User: What is the target?

Model: It is the PUA domain of glutamate 5-kinase from Bacteroides thetaiotaomicron. Its site combines short helical stretches with loops rich in lysine.

User: The target sequence is: KGEIHINECATDILSSEKAASILPVGITHIEGEFEKDDIVRIMDFLGNQVGVGKANCDSAQAREAMGKHGKKPVVHYDY

The starting design, an 87-residue minibinder, is: SMYNEAMSLIKVANYQIKLSPEQRNLAEELARNPKAQKELIEILESAISEANELFKTDVDDEEMSRRTDEIAENLFKKLQELKKKVQ

The predicted pose of the binder on its target:
Amino acid sequence: KGEIHINECATDILSSEKAASILPVGITHIEGEFEKDDIVRIMDFLGNQVGVGKANCDSAQAREAMGKHGKKPVVHYDY
Amino acid sequence: SMYNEAMSLIKVANYQIKLSPEQRNLAEELARNPKAQKELIEILESAISEANELFKTDVDDEEMSRRTDEIAENLFKKLQELKKKVQ
């Protein structure tokens, strides 16, 4: 349904498997539209798909939170 | 190396809970101290685990911000205690 692009730091952390959530602070770009519970593609800073996840909010909410600290995860990666 | 592992964990913690410059500087100082490295890694892993569990909860953004700040402050206190221990 949509794509969430993450920065280099978030890419490294996701690949290390030490953290499971895609946080707004790690998101650089959101492509397309999605609703809560949709499956979205996760794209790294190089443009490669590194996984999929279940959206914890809709795309409008995600764009509003993008780049901000202390916000709830946008994606739960195991869904 | 334990230095590289500690630095990697500092990056993860900073991503999850946004460390202040003071908090991050202390963690990096301890990462360079061989006497502190093992305990620093344990402290960082505990904080990261706590943050991972928090992110699974259904709290609102205000509570999320409060709880992540609390994790960061508790982490900082443990780092200050560790610094005293290895002086």

How do they meet?

Model: The binder's first helix lies against target Ile13, Leu23 and their neighbors, while its third and fourth helices reach the loops around target Lys18 and Lys72. All structures and binding effects here, however believable, are computed and not measured.

User: Taking the start as the current lead, what about changing binder asparagine 52 to threonine?

Model: Asn52 hydrogen-bonds to the backbone of target Lys18. The change is predicted to be harmful, and the variant has no reliable placement on the target. Threonine may be too short to make that bond.

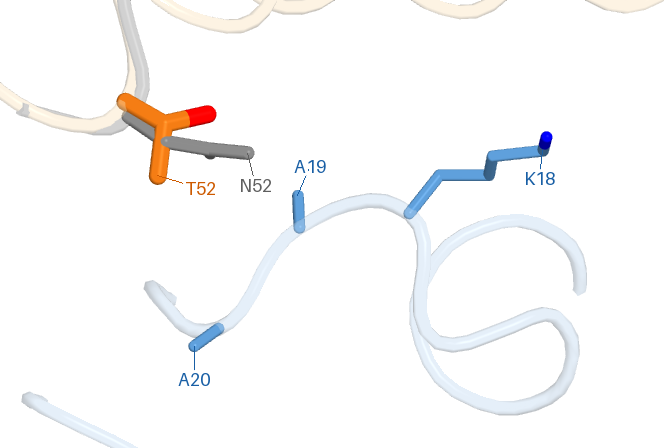
Asparagine 52 to threonine near target Lys18, Ala19 and Ala20, with the old side chain gray, the new one orange and the target blue. Here and below, any dashes link polar atoms that lie close in one sampled model; the text goes by what most predictions agree on, which may be fewer bonds.

User: And leucine 9 to threonine?

Model: Leu9 rests against target Lys18. This variant scores far below the current lead, and its docking is uncertain. Short, branched threonine probably covers the lysine poorly and suits a helix less well.

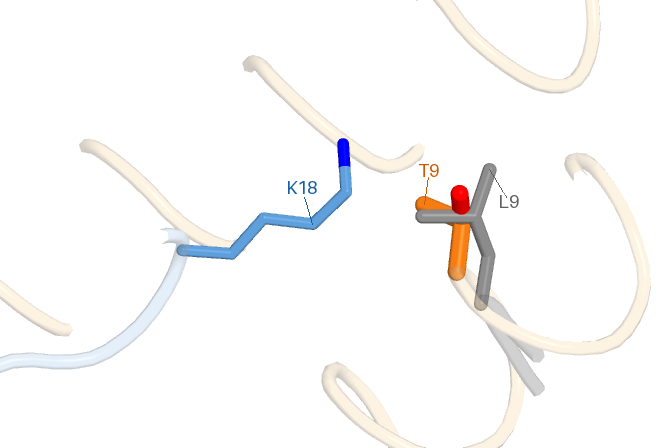
Leucine 9 to threonine beside target Lys18.

User: What about glutamine 16 to arginine with serine 65 to valine?

Model: Gln16 grazes target Ala19 and Leu23, and Ser65 grazes target Gly70. Together the changes are predicted to be very damaging. No dependable complex emerges, and either change could be responsible.

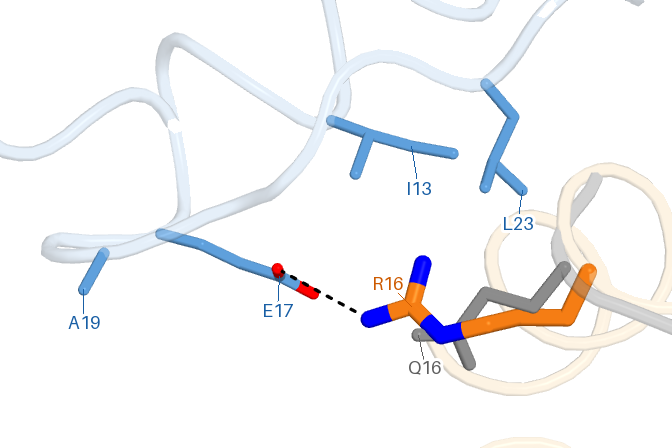
Glutamine 16 to arginine near target Ile13, Glu17, Ala19 and Leu23.

User: Isoleucine 48 to phenylalanine?

Model: Ile48 only brushes target Lys18. The variant is inferior by the score. The ring packs against target Lys18 and Ala19, but binder Lys11 loses target Cys9 and binder Phe55 loses target Ser21. The added bulk may shift the whole fit.

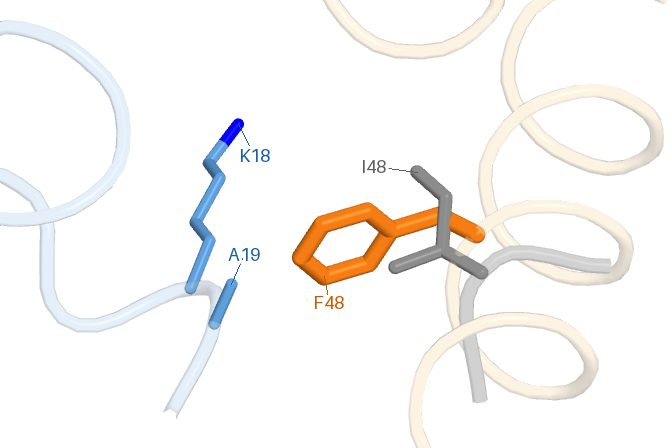
Isoleucine 48 to phenylalanine beside target Lys18 and Ala19.

User: How does valine 12 to glutamate fare?

Model: Val12 nestles against target Ile13 and Lys18. The change is predicted to be very harmful, leaving no trustworthy binding arrangement. Burying a charge against isoleucine is probably costly, even with a lysine nearby.

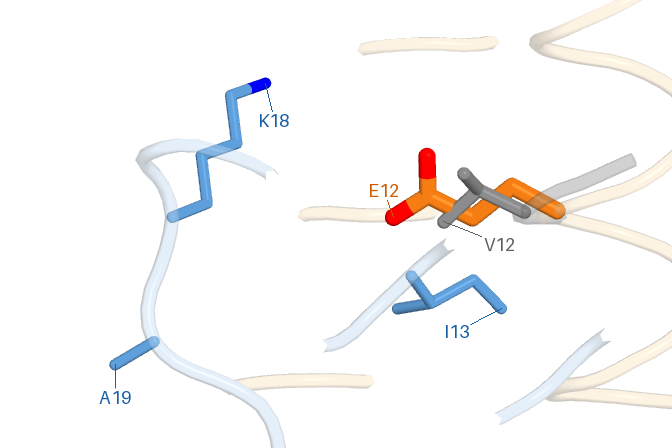
Valine 12 to glutamate near target Ile13, Lys18 and Ala19.

User: Methionine 64 to valine?

Model: Met64 leans on target Lys72. This variant scores above the start and becomes the current lead. Valine contacts target Gly70, Lys71 and Lys72, and binder Asp61 gains a salt bridge to target Lys71. A compact side chain seems to let this loop settle closer.

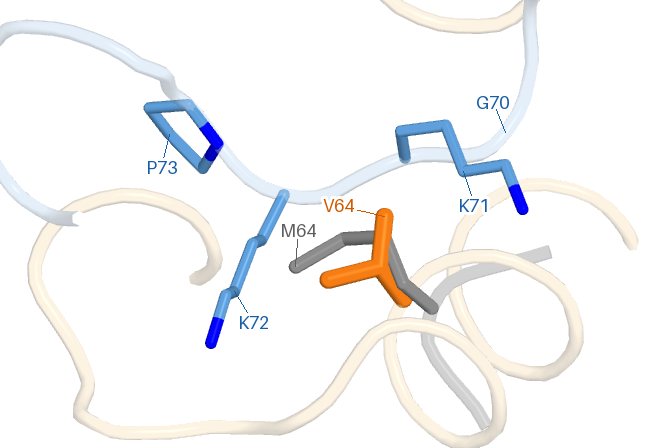
Methionine 64 to valine beside target Gly70, Lys71, Lys72 and Pro73.

User: What about the binder's own lysine 18 to glycine?

Model: That loop residue lies against target His69. The change is predicted to be damaging. Glycine keeps no lasting contact with the target, and may also loosen the binder's loop.

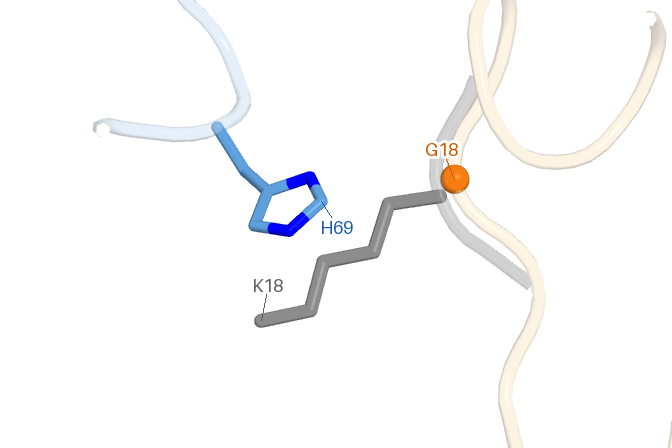
Binder lysine 18 to glycine near target His69.

User: And glutamine 16 to lysine with lysine 18 to proline?

Model: Gln16 skims target Ala19 and Leu23, while binder Lys18 meets target His69. The pair scores below the current lead. Proline keeps the histidine contact and Lys16 grazes target Leu23. However, binder Leu9 and Val12 lose target Lys18, and binder Tyr15 loses its hydrogen bond to the backbone of target Ser21. The first helix may have shifted, through either change.

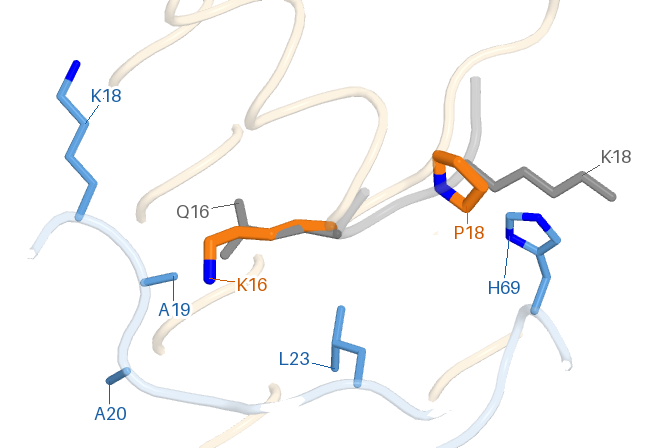
Glutamine 16 to lysine and lysine 18 to proline near target Lys18, Ala19, Leu23 and His69.

User: Leucine 9 to glutamine with valine 59 to isoleucine?

Model: Leu9 packs against target Lys18, and Val59 lightly touches target Lys72. The combination is predicted to be tolerated, without gain, so the current lead stays. Both new residues only brush those partners. Binder Glu5 gains a salt bridge to target Lys18 while binder Val64 loses target Lys71, so gains and losses may cancel.

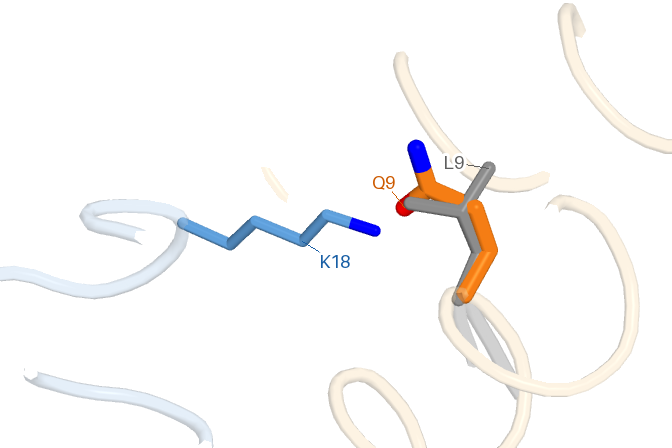
Leucine 9 to glutamine beside target Lys18.

User: What about leucine 9 to phenylalanine?

Model: Again the contact at stake is with target Lys18. The variant scores level with the current lead and is not kept. The ring covers the lysine too, suggesting that this position accepts various side chains with enough reach.

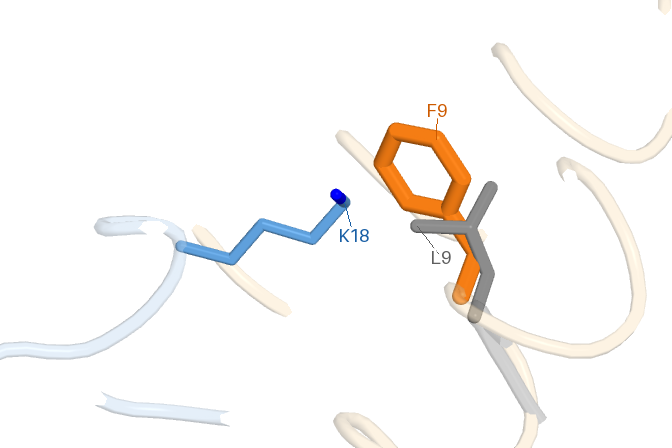
Leucine 9 to phenylalanine beside target Lys18.

User: Binder lysine 18 to asparagine?

Model: The lysine sits against target His69. This change is predicted to be helpful and joins Val64 in the current lead. Asparagine keeps the same contact, so contacts alone do not explain the gain. Shedding a positive charge near the target's lysines while retaining a side chain may help.

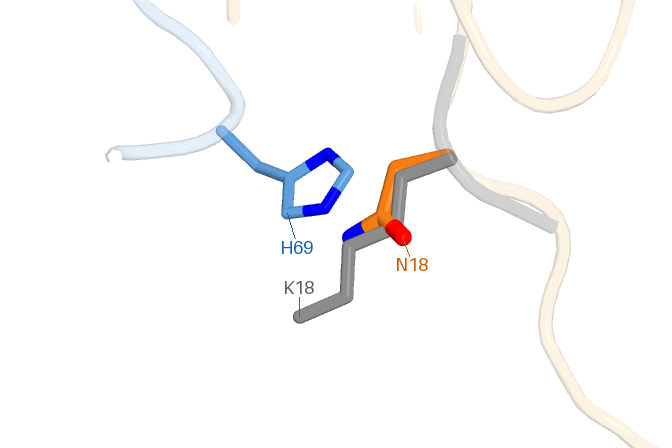
Binder lysine 18 to asparagine beside target His69.

User: Valine 64 to phenylalanine?

Model: Val64 fits against target Gly70, Lys71 and Lys72. By the score, the variant is inferior. Yet the ring keeps those contacts and adds target Pro73, and the backbone of binder Val59 gains a hydrogen bond to target Lys72. The contacts do not account for the loss, though with the methionine result it suggests a preference for compactness.

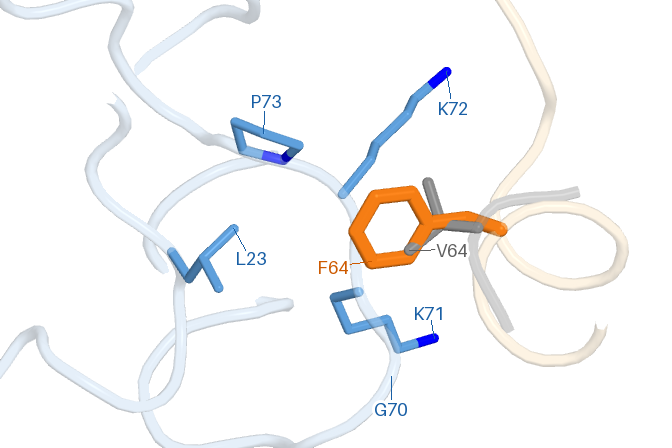
Valine 64 to phenylalanine near target Leu23, Gly70, Lys71, Lys72 and Pro73.

User: How about lysine 11 to alanine?

Model: In the current lead, Lys11 merely grazes target Ile13. The change is predicted to be harmless, with no benefit, and is not kept. Alanine grazes the same residue, so the long side chain apparently adds little.

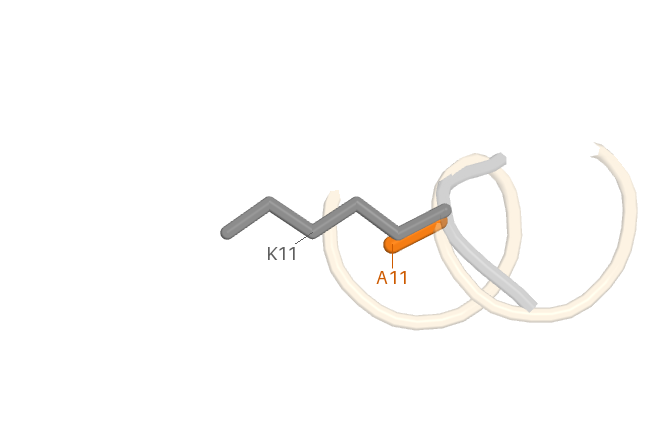
Lysine 11 to alanine, with no target residue close enough to be drawn.

User: And lysine 11 to glutamate?

Model: This reverses the charge at that light contact with target Ile13. The score is about the same, and Lys11 stays. Glutamate brushes target Cys9 and Ile13, probably too loosely for its charge to matter.

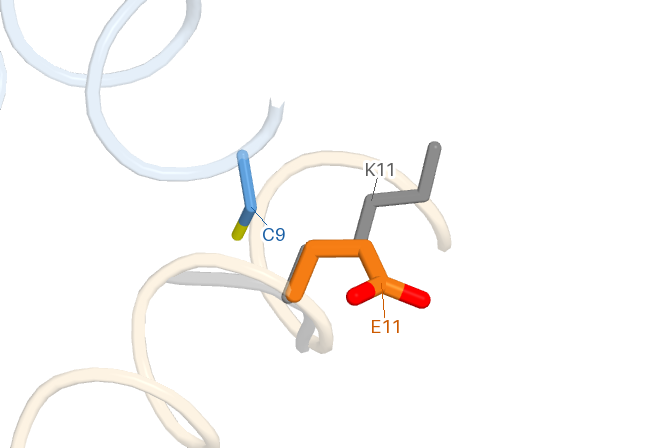
Lysine 11 to glutamate near target Cys9.

User: Valine 12 to isoleucine?

Model: Val12 is tucked against target Ile13 and Lys18. The change is predicted to be tolerated but no better, so valine remains. Isoleucine holds both contacts. Alongside the glutamate result, this suggests that nonpolar character matters more than exact size.

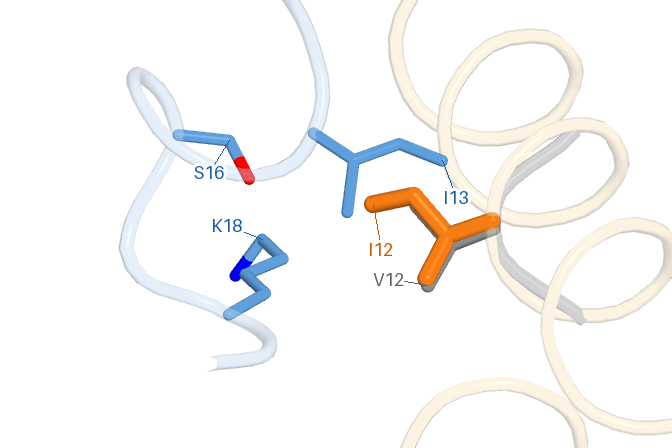
Valine 12 to isoleucine near target Ile13, Ser16 and Lys18.

User: What about aspartate 61 to alanine?

Model: Asp61 packs and forms a salt bridge with target Lys71, and hydrogen-bonds to the backbone of target Lys72. The variant scores far below the current lead. Alanine only skims target Gly70, Lys71 and Lys72, and binder Val64 loses target Lys71. The carboxylate probably anchors this positively charged loop.

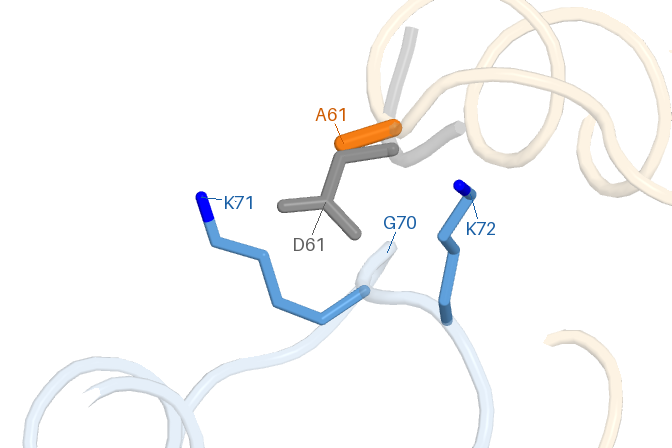
Aspartate 61 to alanine beside target Gly70, Lys71 and Lys72.

User: Serine 8 to methionine with glutamine 16 to glutamate?

Model: Ser8 has no consistent target contact, and Gln16 brushes target Ala19 and Leu23. The pair is predicted to be advantageous, and both enter the current lead. Met8 reaches target Ser16, Glu16 packs against target Leu23, and binder Lys11 settles onto target Ile13. The first helix seems more fully seated, though neither change can be credited alone.

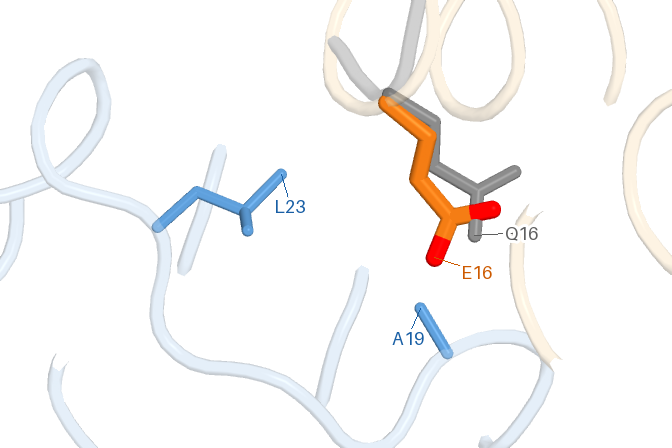
Glutamine 16 to glutamate beside target Ala19 and Leu23.

User: And methionine 8 to glutamine with glutamate 16 to isoleucine?

Model: Met8 rests on target Ser16, and Glu16 on target Leu23. This variant is far inferior by the score. Gln8 just grazes target Ser16, and Ile16 target Ala19 and Leu23. Binder Asn52 gains contact with target Ala19, but binder Lys11 loses its packing on target Ile13. Looser seating of the first helix is a likely cause, with each change's share unknown.

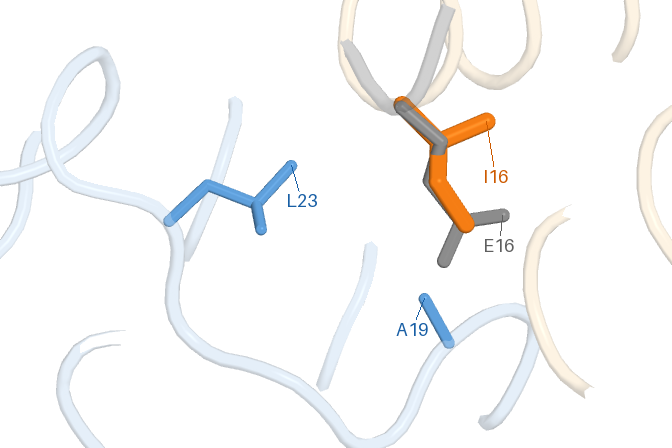
Glutamate 16 to isoleucine beside target Ala19 and Leu23.

User: Which design is best overall?

Model: The one carrying Met8, Glu16, Asn18 and Val64. It scores far above the start, with a confidently predicted interface. Its sequence is: SMYNEAMMLIKVANYEINLSPEQRNLAEELARNPKAQKELIEILESAISEANELFKTDVDDEEVSRRTDEIAENLFKKLQELKKKVQ

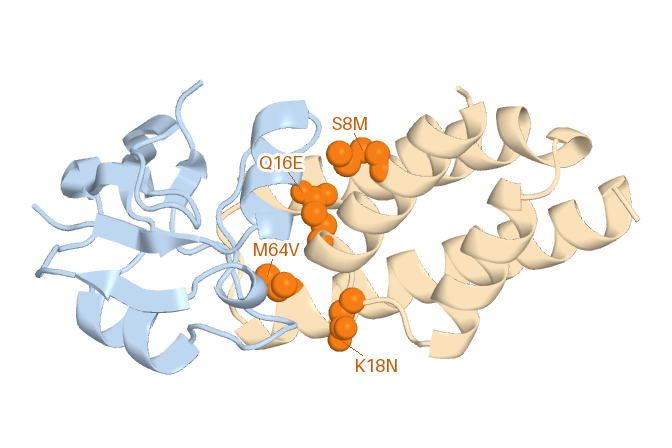
The final complex, with the target pale blue, the binder pale orange and the side chains that differ from the start as orange spheres.

User: What does this target want from a binder?

Model: On the binder's first helix, the predictions favor nonpolar valine or isoleucine at 12 and leucine or phenylalanine at 9, covering target Ile13 and Lys18 between them. Met8 and Glu16 are favored as a pair. Position 11 is permissive, although its lysine forms a salt bridge with target Asp12 in the final model. Binder Tyr15 and Phe55 pack around target Leu23, but neither is varied.

At the target's loops, the predictions favor binder Asn52 for the backbone of target Lys18, and binder Asn18, which hydrogen-bonds to target His69 in the final model. Acidic Asp61 and compact Val64 suit target Lys71 and Lys72.

They disfavor glutamate at 12, threonine at 9 or 52, glycine at 18, alanine at 61, and phenylalanine at 48 or 64, where extra contacts come with a lower score.